# Fitting a nanobody to a helical site on the bacillibactin transport regulator

A protein surface that mixes nonpolar and charged side chains poses a chemical problem: a binder must cover the nonpolar groups without stripping water from polar groups that it cannot pair. The site examined here, on the bacillibactin transport regulator from Eubacteriales, was of this kind, with tyrosines, leucines and a phenylalanine lying among lysines on helices and a short loop.

Target sequence: MDDNLNQLGQKASQSVLDMIRWTNYLIDCTFQYEESVQKNYSLNEKVDQYIREHYRENIGRTEIAEQFYLAPEYLSKTYKKLTGRTIKDTITEYRIDEAKRMLERGERVSDVAETVGFDNFTYFSTIFKKYTGVSPNQYCKK

Starting nanobody sequence: DVQLQESGGGLVQAGGSLRLSCAASGSLFSFIVLGWWRQAPGKEREFVARIHDDGSTDLADSVKGRFTISIDSAENTLALQMNRLKPEDTAVYYCFAFDGRKYWGQGTQVTVSS

Predicted complex (target, then binder):
Amino acid sequence: MDDNLNQLGQKASQSVLDMIRWTNYLIDCTFQYEESVQKNYSLNEKVDQYIREHYRENIGRTEIAEQFYLAPEYLSKTYKKLTGRTIKDTITEYRIDEAKRMLERGERVSDVAETVGFDNFTYFSTIFKKYTGVSPNQYCKK
Amino acid sequence: DVQLQESGGGLVQAGGSLRLSCAASGSLFSFIVLGWWRQAPGKEREFVARIHDDGSTDLADSVKGRFTISIDSAENTLALQMNRLKPEDTAVYYCFAFDGRKYWGQGTQVTVSS
Repeated sequence: MDDNLNQLGQKASQSVLDMIRWTNYLIDCTFQYEESVQKNYSLNEKVDQYIREHYRENIGRTEIAEQFYLAPEYLSKTYKKLTGRTIKDTITEYRIDEAKRMLERGERVSDVAETVGFDNFTYFSTIFKKYTGVSPNQYCKK
Repeated sequence: DVQLQESGGGLVQAGGSLRLSCAASGSLFSFIVLGWWRQAPGKEREFVARIHDDGSTDLADSVKGRFTISIDSAENTLALQMNRLKPEDTAVYYCFAFDGRKYWGQGTQVTVSS
């Protein structure tokens, strides 16, 4: 057996080891990526739950970020990246959905805006029409 | 189960420096945010510094320019470098980690004498 055959055998073994190392690195990178996505998804579910419980209150990205020990800018970026919506949009959607239910129950239009967390009826009326296609007064007549 | 252990606290004169370290039983890179909160006697626990999984940092206004937060990935430790310490920095300093659940260390005492 000459030295060339021994060197080729060592080189082939080194190439297999390098391929194994590269493959393990890729598997590890994939696993770390999947863990990151899963934990951010879990965070957004918890943020959504918090909004669902508190949308009637004076809340925004700062107050929510404090509940989760996060910088407001980080929360805003992460939430929009995963959901495609802003935190403000999500709060508004919950408020409008409840406003619709209250109007369908026959509750007074003047009381609905304040109860669901709007402190300006003109703004509430504008947003309600944007989301439902009709003003709150028209909605309760239908 | 994640365990956090602080070290580096102690007594220091005003204007001095301390370096706090926090060791974790698991990888620090598995958390969304890592940080330091502190609690002075008779006060509520307050935010000091944090670092997110995207590398962004945030510090309380009262410590900006004096404190620095970092991760030593080789040692798997979270560090808080505290410079130009003041008596009002006297508190128990808690290491904090968050991954959807909250993890607190047991705290380390920092005392700054005038």

All structures, and all judgments of whether an edit strengthened, weakened or preserved binding, were computed rather than measured. Residues were numbered sequentially along each chain, without an antibody numbering scheme.

In the starting model, the nanobody's first binding loop, CDR1, lay against target Lys39 and Leu43. CDR2 covered target Leu70, Ala71 and Tyr74, while CDR3 and framework residues surrounded target Tyr69. Each mutant was made from, and compared with, the best design so far, called the baseline.

## S30W + H52I + D53I

These edits seemed to hurt predicted binding. Binder Trp30 gained contact with target Gln38 and Lys39, but Ile52 lost the histidine's hydrogen bond to the target's Ala71 backbone. Ile53 gave up a salt bridge to target Lys39 and a hydrogen bond to target Tyr74. The nanobody shifted, and its Asp54 lost a salt bridge to target Lys77. The lost polar pairings plausibly outweighed the new contacts, and the starting design remained the baseline.

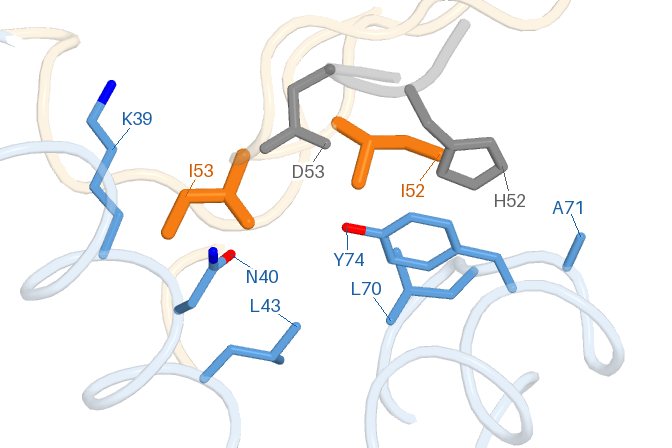
H52I + D53I near target Lys39, Ala71 and Tyr74, with old side chains in gray, new ones in orange and target residues in blue. The close-ups each come from a single predicted structure, whose polar contacts are dashed; only those that persist from model to model count as bonds in the text.

## S30N + F31M + R50M

Introduced into this binder, these edits were a large setback for predicted binding, and the complex could not be modelled reliably. Binder Ser30 and Phe31 had bordered target Lys39, while Arg50 had hydrogen-bonded to the target's Tyr69 backbone and rested against Leu70 and Ala71. Methionine offers a long side chain but no donor for that bond, a possible cause of the loss. The mutant was discarded.

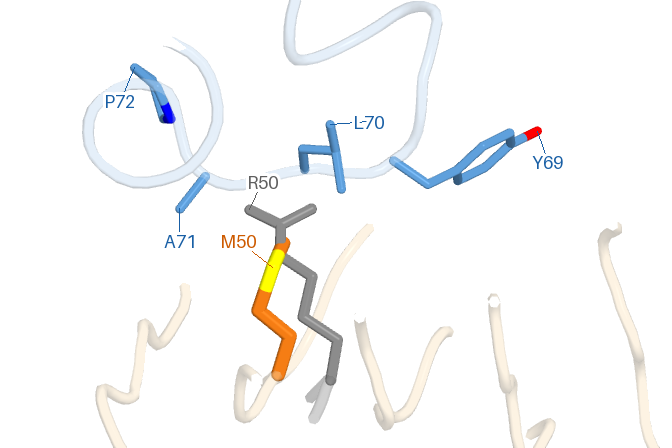
R50M beside target Tyr69, Leu70, Ala71 and Pro72.

## F29H + I32W + D53V

This combination was predicted to favor complex formation. Binder Ile32 had touched target Lys39, Leu43 and Tyr74. The larger Trp32 spread across target Lys39, Ser42, Leu43, Lys46 and Phe68, and hydrogen-bonded to the Lys39 backbone. An indole suits such a surface, since its flat face can cover nonpolar groups, including the stems of lysines, while its NH donates a hydrogen bond.

Binder His29 and Val53 made only glancing contacts, and the salt bridge and hydrogen bond of Asp53 were gone. Trp32 was therefore the likeliest source of the gain, although it was not tested alone. All three edits entered the baseline.

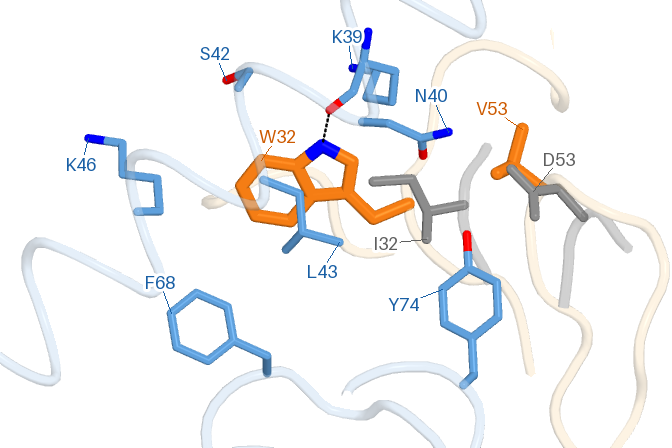
I32W + D53V among target Lys39, Ser42, Leu43, Lys46, Phe68 and Tyr74.

## F31W + R50W + H52I

With these edits made, binding was expected to be far poorer, and no dependable placement of the nanobody emerged. Binder Phe31 had only brushed target Lys39, but Arg50 and His52 had hydrogen-bonded to the target backbone at Tyr69 and Ala71. Replacing both with largely nonpolar side chains of different shape probably undid the fit to that loop. The baseline was retained.

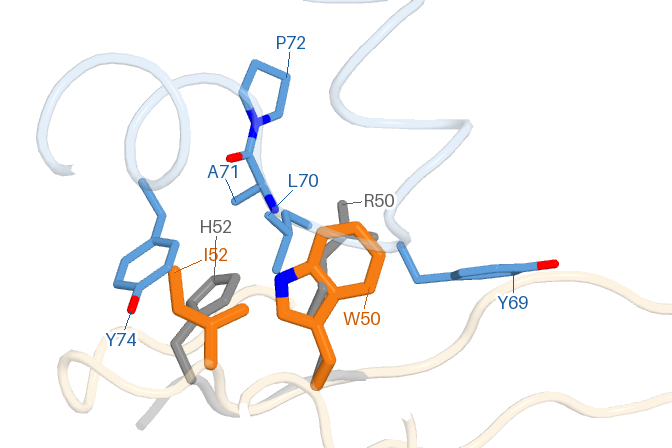
R50W + H52I laid onto the baseline pose, near target Tyr69, Leu70, Ala71 and Tyr74.

## S30G + F31Q + W32Q

The computed consequence for complex formation was a large loss, with no trustworthy structure to inspect. Glutamine at binder position 32 could hardly be expected to cover the surface that tryptophan had spanned between target Lys39 and Phe68. Glycine may also have loosened CDR1 where the Ser30 backbone had bonded to target Lys39. None of the edits was kept.

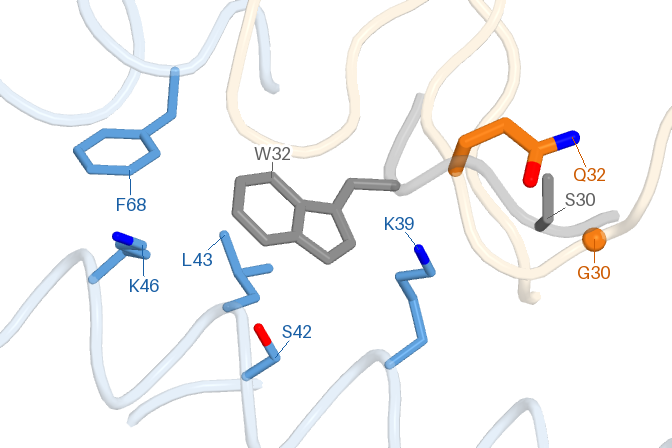
W32Q + S30G superimposed on the baseline pose, with target Lys39, Ser42, Leu43, Lys46 and Phe68.

## H52V + F98K

The prediction for this pair was a probable large loss of affinity, and the binding geometry was unresolved. Valine could not reproduce the side-chain hydrogen bond from binder His52 to target Ala71. Lysine put a charge where binder Phe98 had met the rings of target Phe68 and Tyr69. Either change might have been responsible, and the baseline stood.

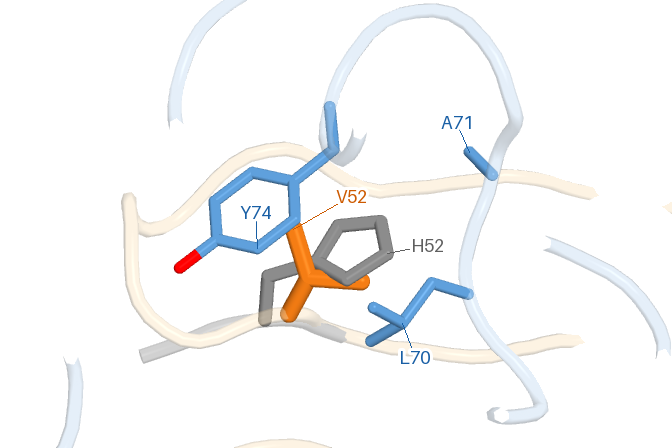
H52V overlaid on the baseline pose, beside target Leu70, Ala71 and Tyr74.

## R50D + D54I + S56G

These edits appeared to hurt predicted binding severely, leaving no credible model of the complex. Aspartate is much shorter than arginine, opposite in charge and unable to donate the bond that binder Arg50 had made to the target's Tyr69 backbone. The other edits altered binder residues beside target Tyr74 and may have contributed. The mutant was set aside.

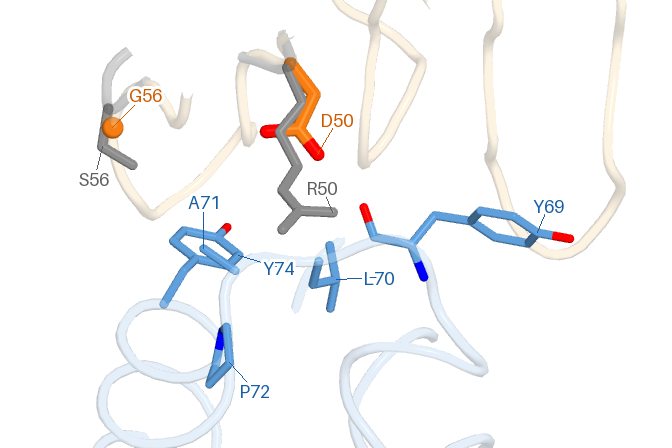
R50D + S56G placed on the baseline pose, with target Tyr69, Leu70, Ala71 and Tyr74.

## F31L + R50Q + F98Y

In this binder, the combination was a major setback for computed binding, and its placement on the target was uncertain. Glutamine can donate hydrogen bonds, but it lacks the reach and charge of binder Arg50. Tyr98 also added a hydroxyl near target Phe68 and Tyr69, where it may have lacked a partner. These effects could not be separated from that of F31L, and the baseline was unchanged.

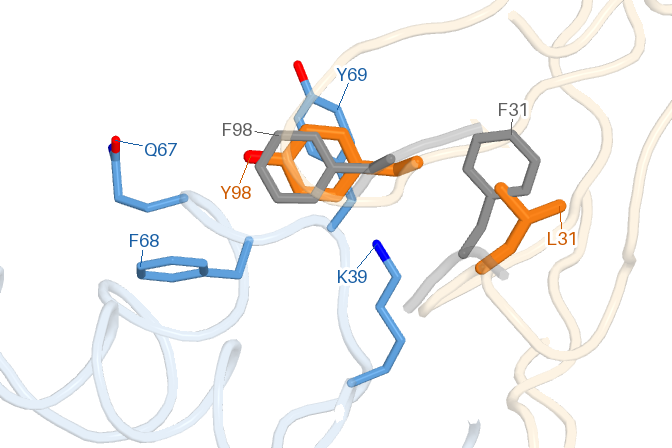
F98Y + F31L with target Lys39, Gln67, Phe68 and Tyr69.

## S30N + W32L

This pair was predicted to disfavor complex formation. Binder Asn30 preserved the backbone hydrogen bond to target Lys39. Leu32 still touched target Lys39 and Leu43, but no longer reached Ser42, Lys46 or Phe68, and the tryptophan's hydrogen bond disappeared. This suggested that nonpolar character alone could not replace the indole's breadth and donor group. The baseline kept Ser30 and Trp32.

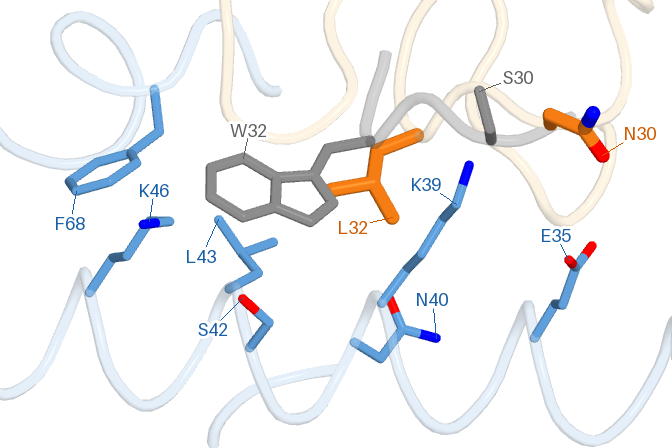
W32L + S30N near target Lys39, Ser42, Leu43, Lys46 and Phe68.

## F31I + R50S

Once these edits were made, binding was expected to be much poorer, and modelling gave no reliable complex. Binder Phe31 had contributed little direct contact, whereas serine was probably too short to bridge from position 50 to the target's Tyr69 backbone. Loss of arginine was the simpler explanation, though a role for Phe31 in shaping CDR1 remained possible. Neither edit was carried forward.

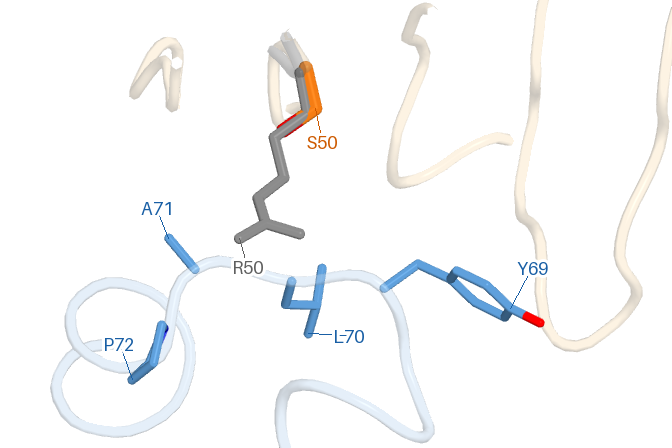
R50S laid onto the baseline pose, beside target Tyr69, Leu70, Ala71 and Pro72.

## D54M + S56D

For complex formation, the predicted result was a gain. Binder Asp54 had touched only target Tyr74. Met54 extended to target Tyr33, Ser36, Val37 and Asn40 as well, and its backbone hydrogen-bonded to Tyr74. Binder Asp56 settled against target Tyr74, which serine had only grazed, and formed a salt bridge with target Lys77. Elsewhere, binder Trp32 gained a hydrogen bond to target Ser42.

In effect, the negative charge moved along CDR2 to face a lysine, while a flexible nonpolar side chain covered more of a target helix. Both changes plausibly helped, and both entered the baseline.

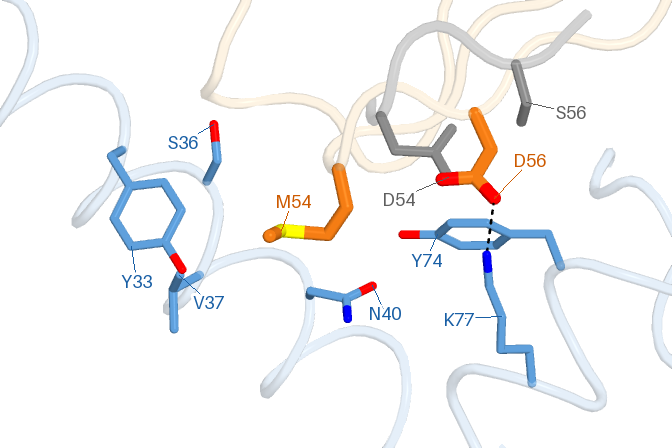
D54M + S56D with target Tyr33, Ser36, Val37, Asn40, Tyr74 and Lys77.

## F31L + H52F

The models pointed to a probable loss of affinity. Binder Leu31 scarcely reached target Lys39. Phe52 kept the histidine's contacts with target Leu70, Ala71 and Tyr74, but lacked its hydrogen bond to the Ala71 backbone. Binder Val33, Trp37 and Arg50 also lost contacts with the target loop. A ring alone thus seemed insufficient at position 52, and the baseline was retained.

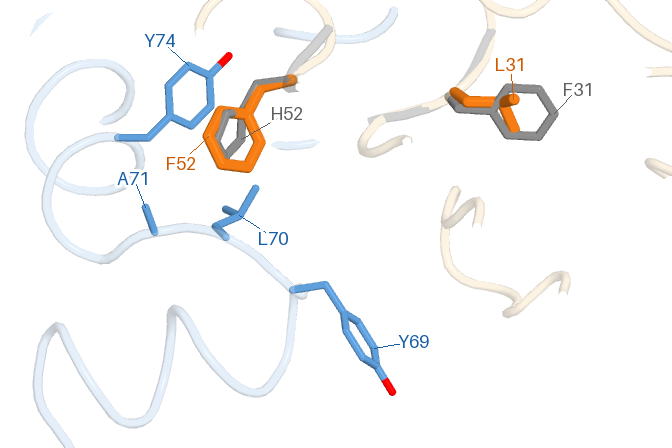
H52F + F31L with target Tyr69, Leu70, Ala71 and Tyr74.

## H29L + W32I

These edits seemed to damage predicted binding greatly. In the baseline, binder His29 lay against target Gln32 and Glu35 and hydrogen-bonded to Ser36, whereas Leu29 made no lasting contact. Binder Ile32 retained only target Lys39 and Leu43 from the tryptophan's footprint, without its hydrogen bonds. New CDR3 contacts with those same target residues apparently did not compensate, and the mutant was discarded.

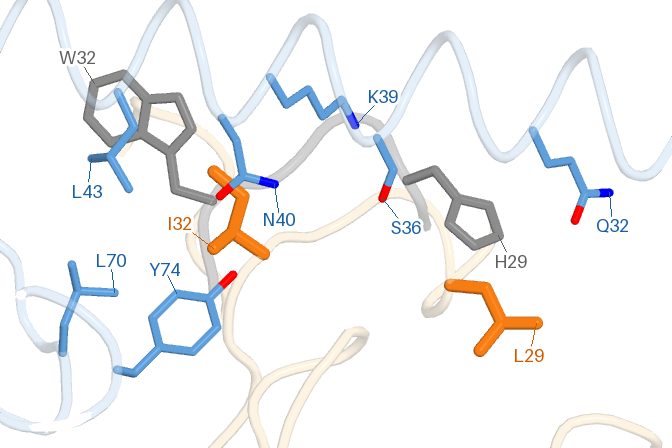
W32I + H29L near target Gln32, Ser36, Lys39 and Leu43.

## F96M + K102L

Introduced together, these edits were about neutral for predicted binding. Binder Met96 and Leu102 both rested against target Tyr69, as their predecessors had, although binder His29 lost contact with target Glu35. The tyrosine apparently accepted different nonpolar surfaces here, requiring neither a ring at position 96 nor a charge at 102. Without a gain, the baseline stayed.

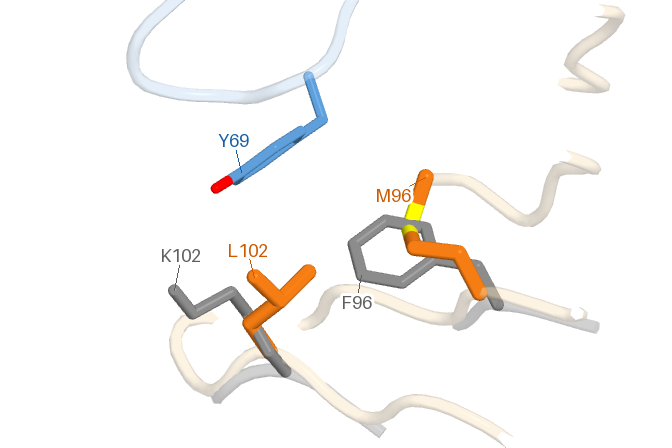
F96M + K102L around target Tyr69.

## S30W + V33I + H52V

This set was predicted to strongly disfavor complex formation, and no convincing bound arrangement was found. Val52 removed the binder's hydrogen-bonding partner for target Ala71, while Ile33 added bulk beside target Leu70 and Trp30 did so beside target Lys39. The loss agreed with the other His52 replacements, but crowding could also have contributed. The edits were dropped.

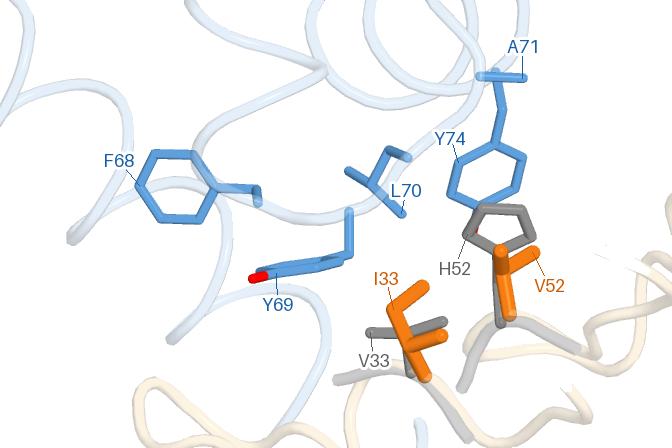
H52V + V33I near target Phe68, Tyr69, Leu70, Ala71 and Tyr74.

## S27N + H29R

With this pair in place, binding was expected to be comparable. Binder Asn27 lost the serine's hydrogen bond to target Glu35. Arg29 lost the histidine's bond to target Ser36 and only skimmed target Gln32 and Lys39. These peripheral bonds may have been worth little because water could replace them. The baseline was kept.

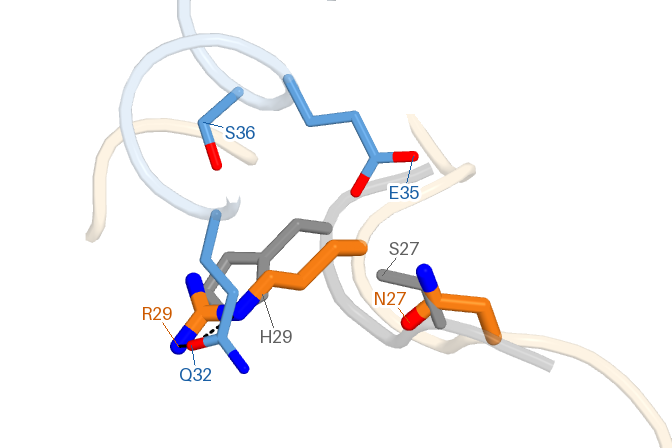
H29R + S27N beside target Gln32, Glu35 and Ser36.

## S30N + F96Y

The computed verdict was a probable large loss of affinity, without a reliable structure. Binder Asn30 had preserved its backbone bond to target Lys39 in an earlier mutant, and position 96 had accepted methionine. Suspicion therefore fell on the Tyr96 hydroxyl, which may have fitted poorly beside target Tyr69, but the contacts did not establish a cause. Neither edit was adopted.

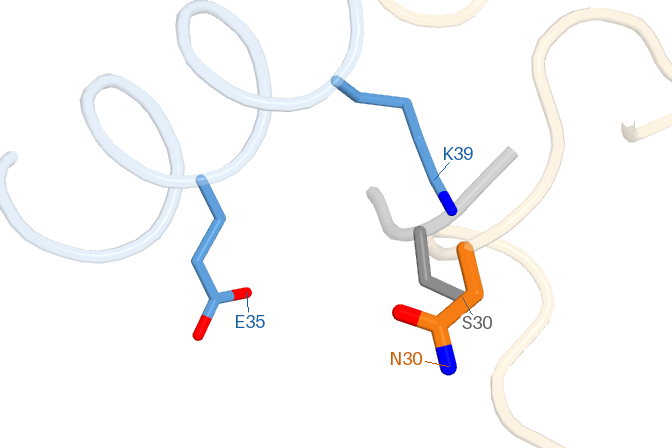
S30N near target Glu35 and Lys39.

## F29H + I32W + D53V + D54M + S56D

The best design overall carried these five edits. Its predicted binding was far better than that of the starting nanobody, and its interface was modelled with confidence.

Final nanobody sequence: DVQLQESGGGLVQAGGSLRLSCAASGSLHSFWVLGWWRQAPGKEREFVARIHVMGDTDLADSVKGRFTISIDSAENTLALQMNRLKPEDTAVYYCFAFDGRKYWGQGTQVTVSS

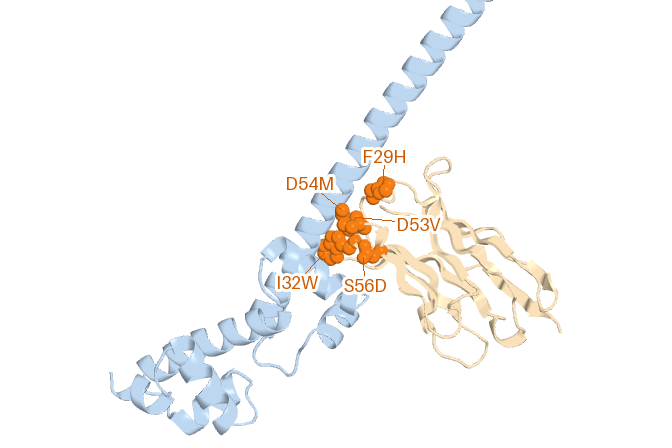
The whole final complex, with the target in pale blue, the binder in pale orange and side chains that differ from the start as orange spheres.

Against the target's helices, the predictions favored a broad aromatic side chain with a hydrogen-bond donor at binder position 32, a flexible nonpolar one at 54, and a carboxylate at 56 facing target Lys77. Against the target's loop, they favored binder Arg50 and His52, which combined close contact with hydrogen bonds to the backbone. Around target Phe68 and Tyr69, they favored nonpolar surface from binder Phe98 and from phenylalanine or methionine at 96. Binder positions 27, 29 and 102 allowed some variation, and the salt bridge from 53 was dispensable in a design carrying Trp32.

The predictions argued against shrinking Trp32, replacing Arg50 or His52, or adding hydroxyls or charge at the binder's CDR3 phenylalanines. Because every mutant combined edits, these preferences remained inferences. Together, they favored a binder that widened its nonpolar coverage of the helices while keeping its hydrogen bonds to the target backbone.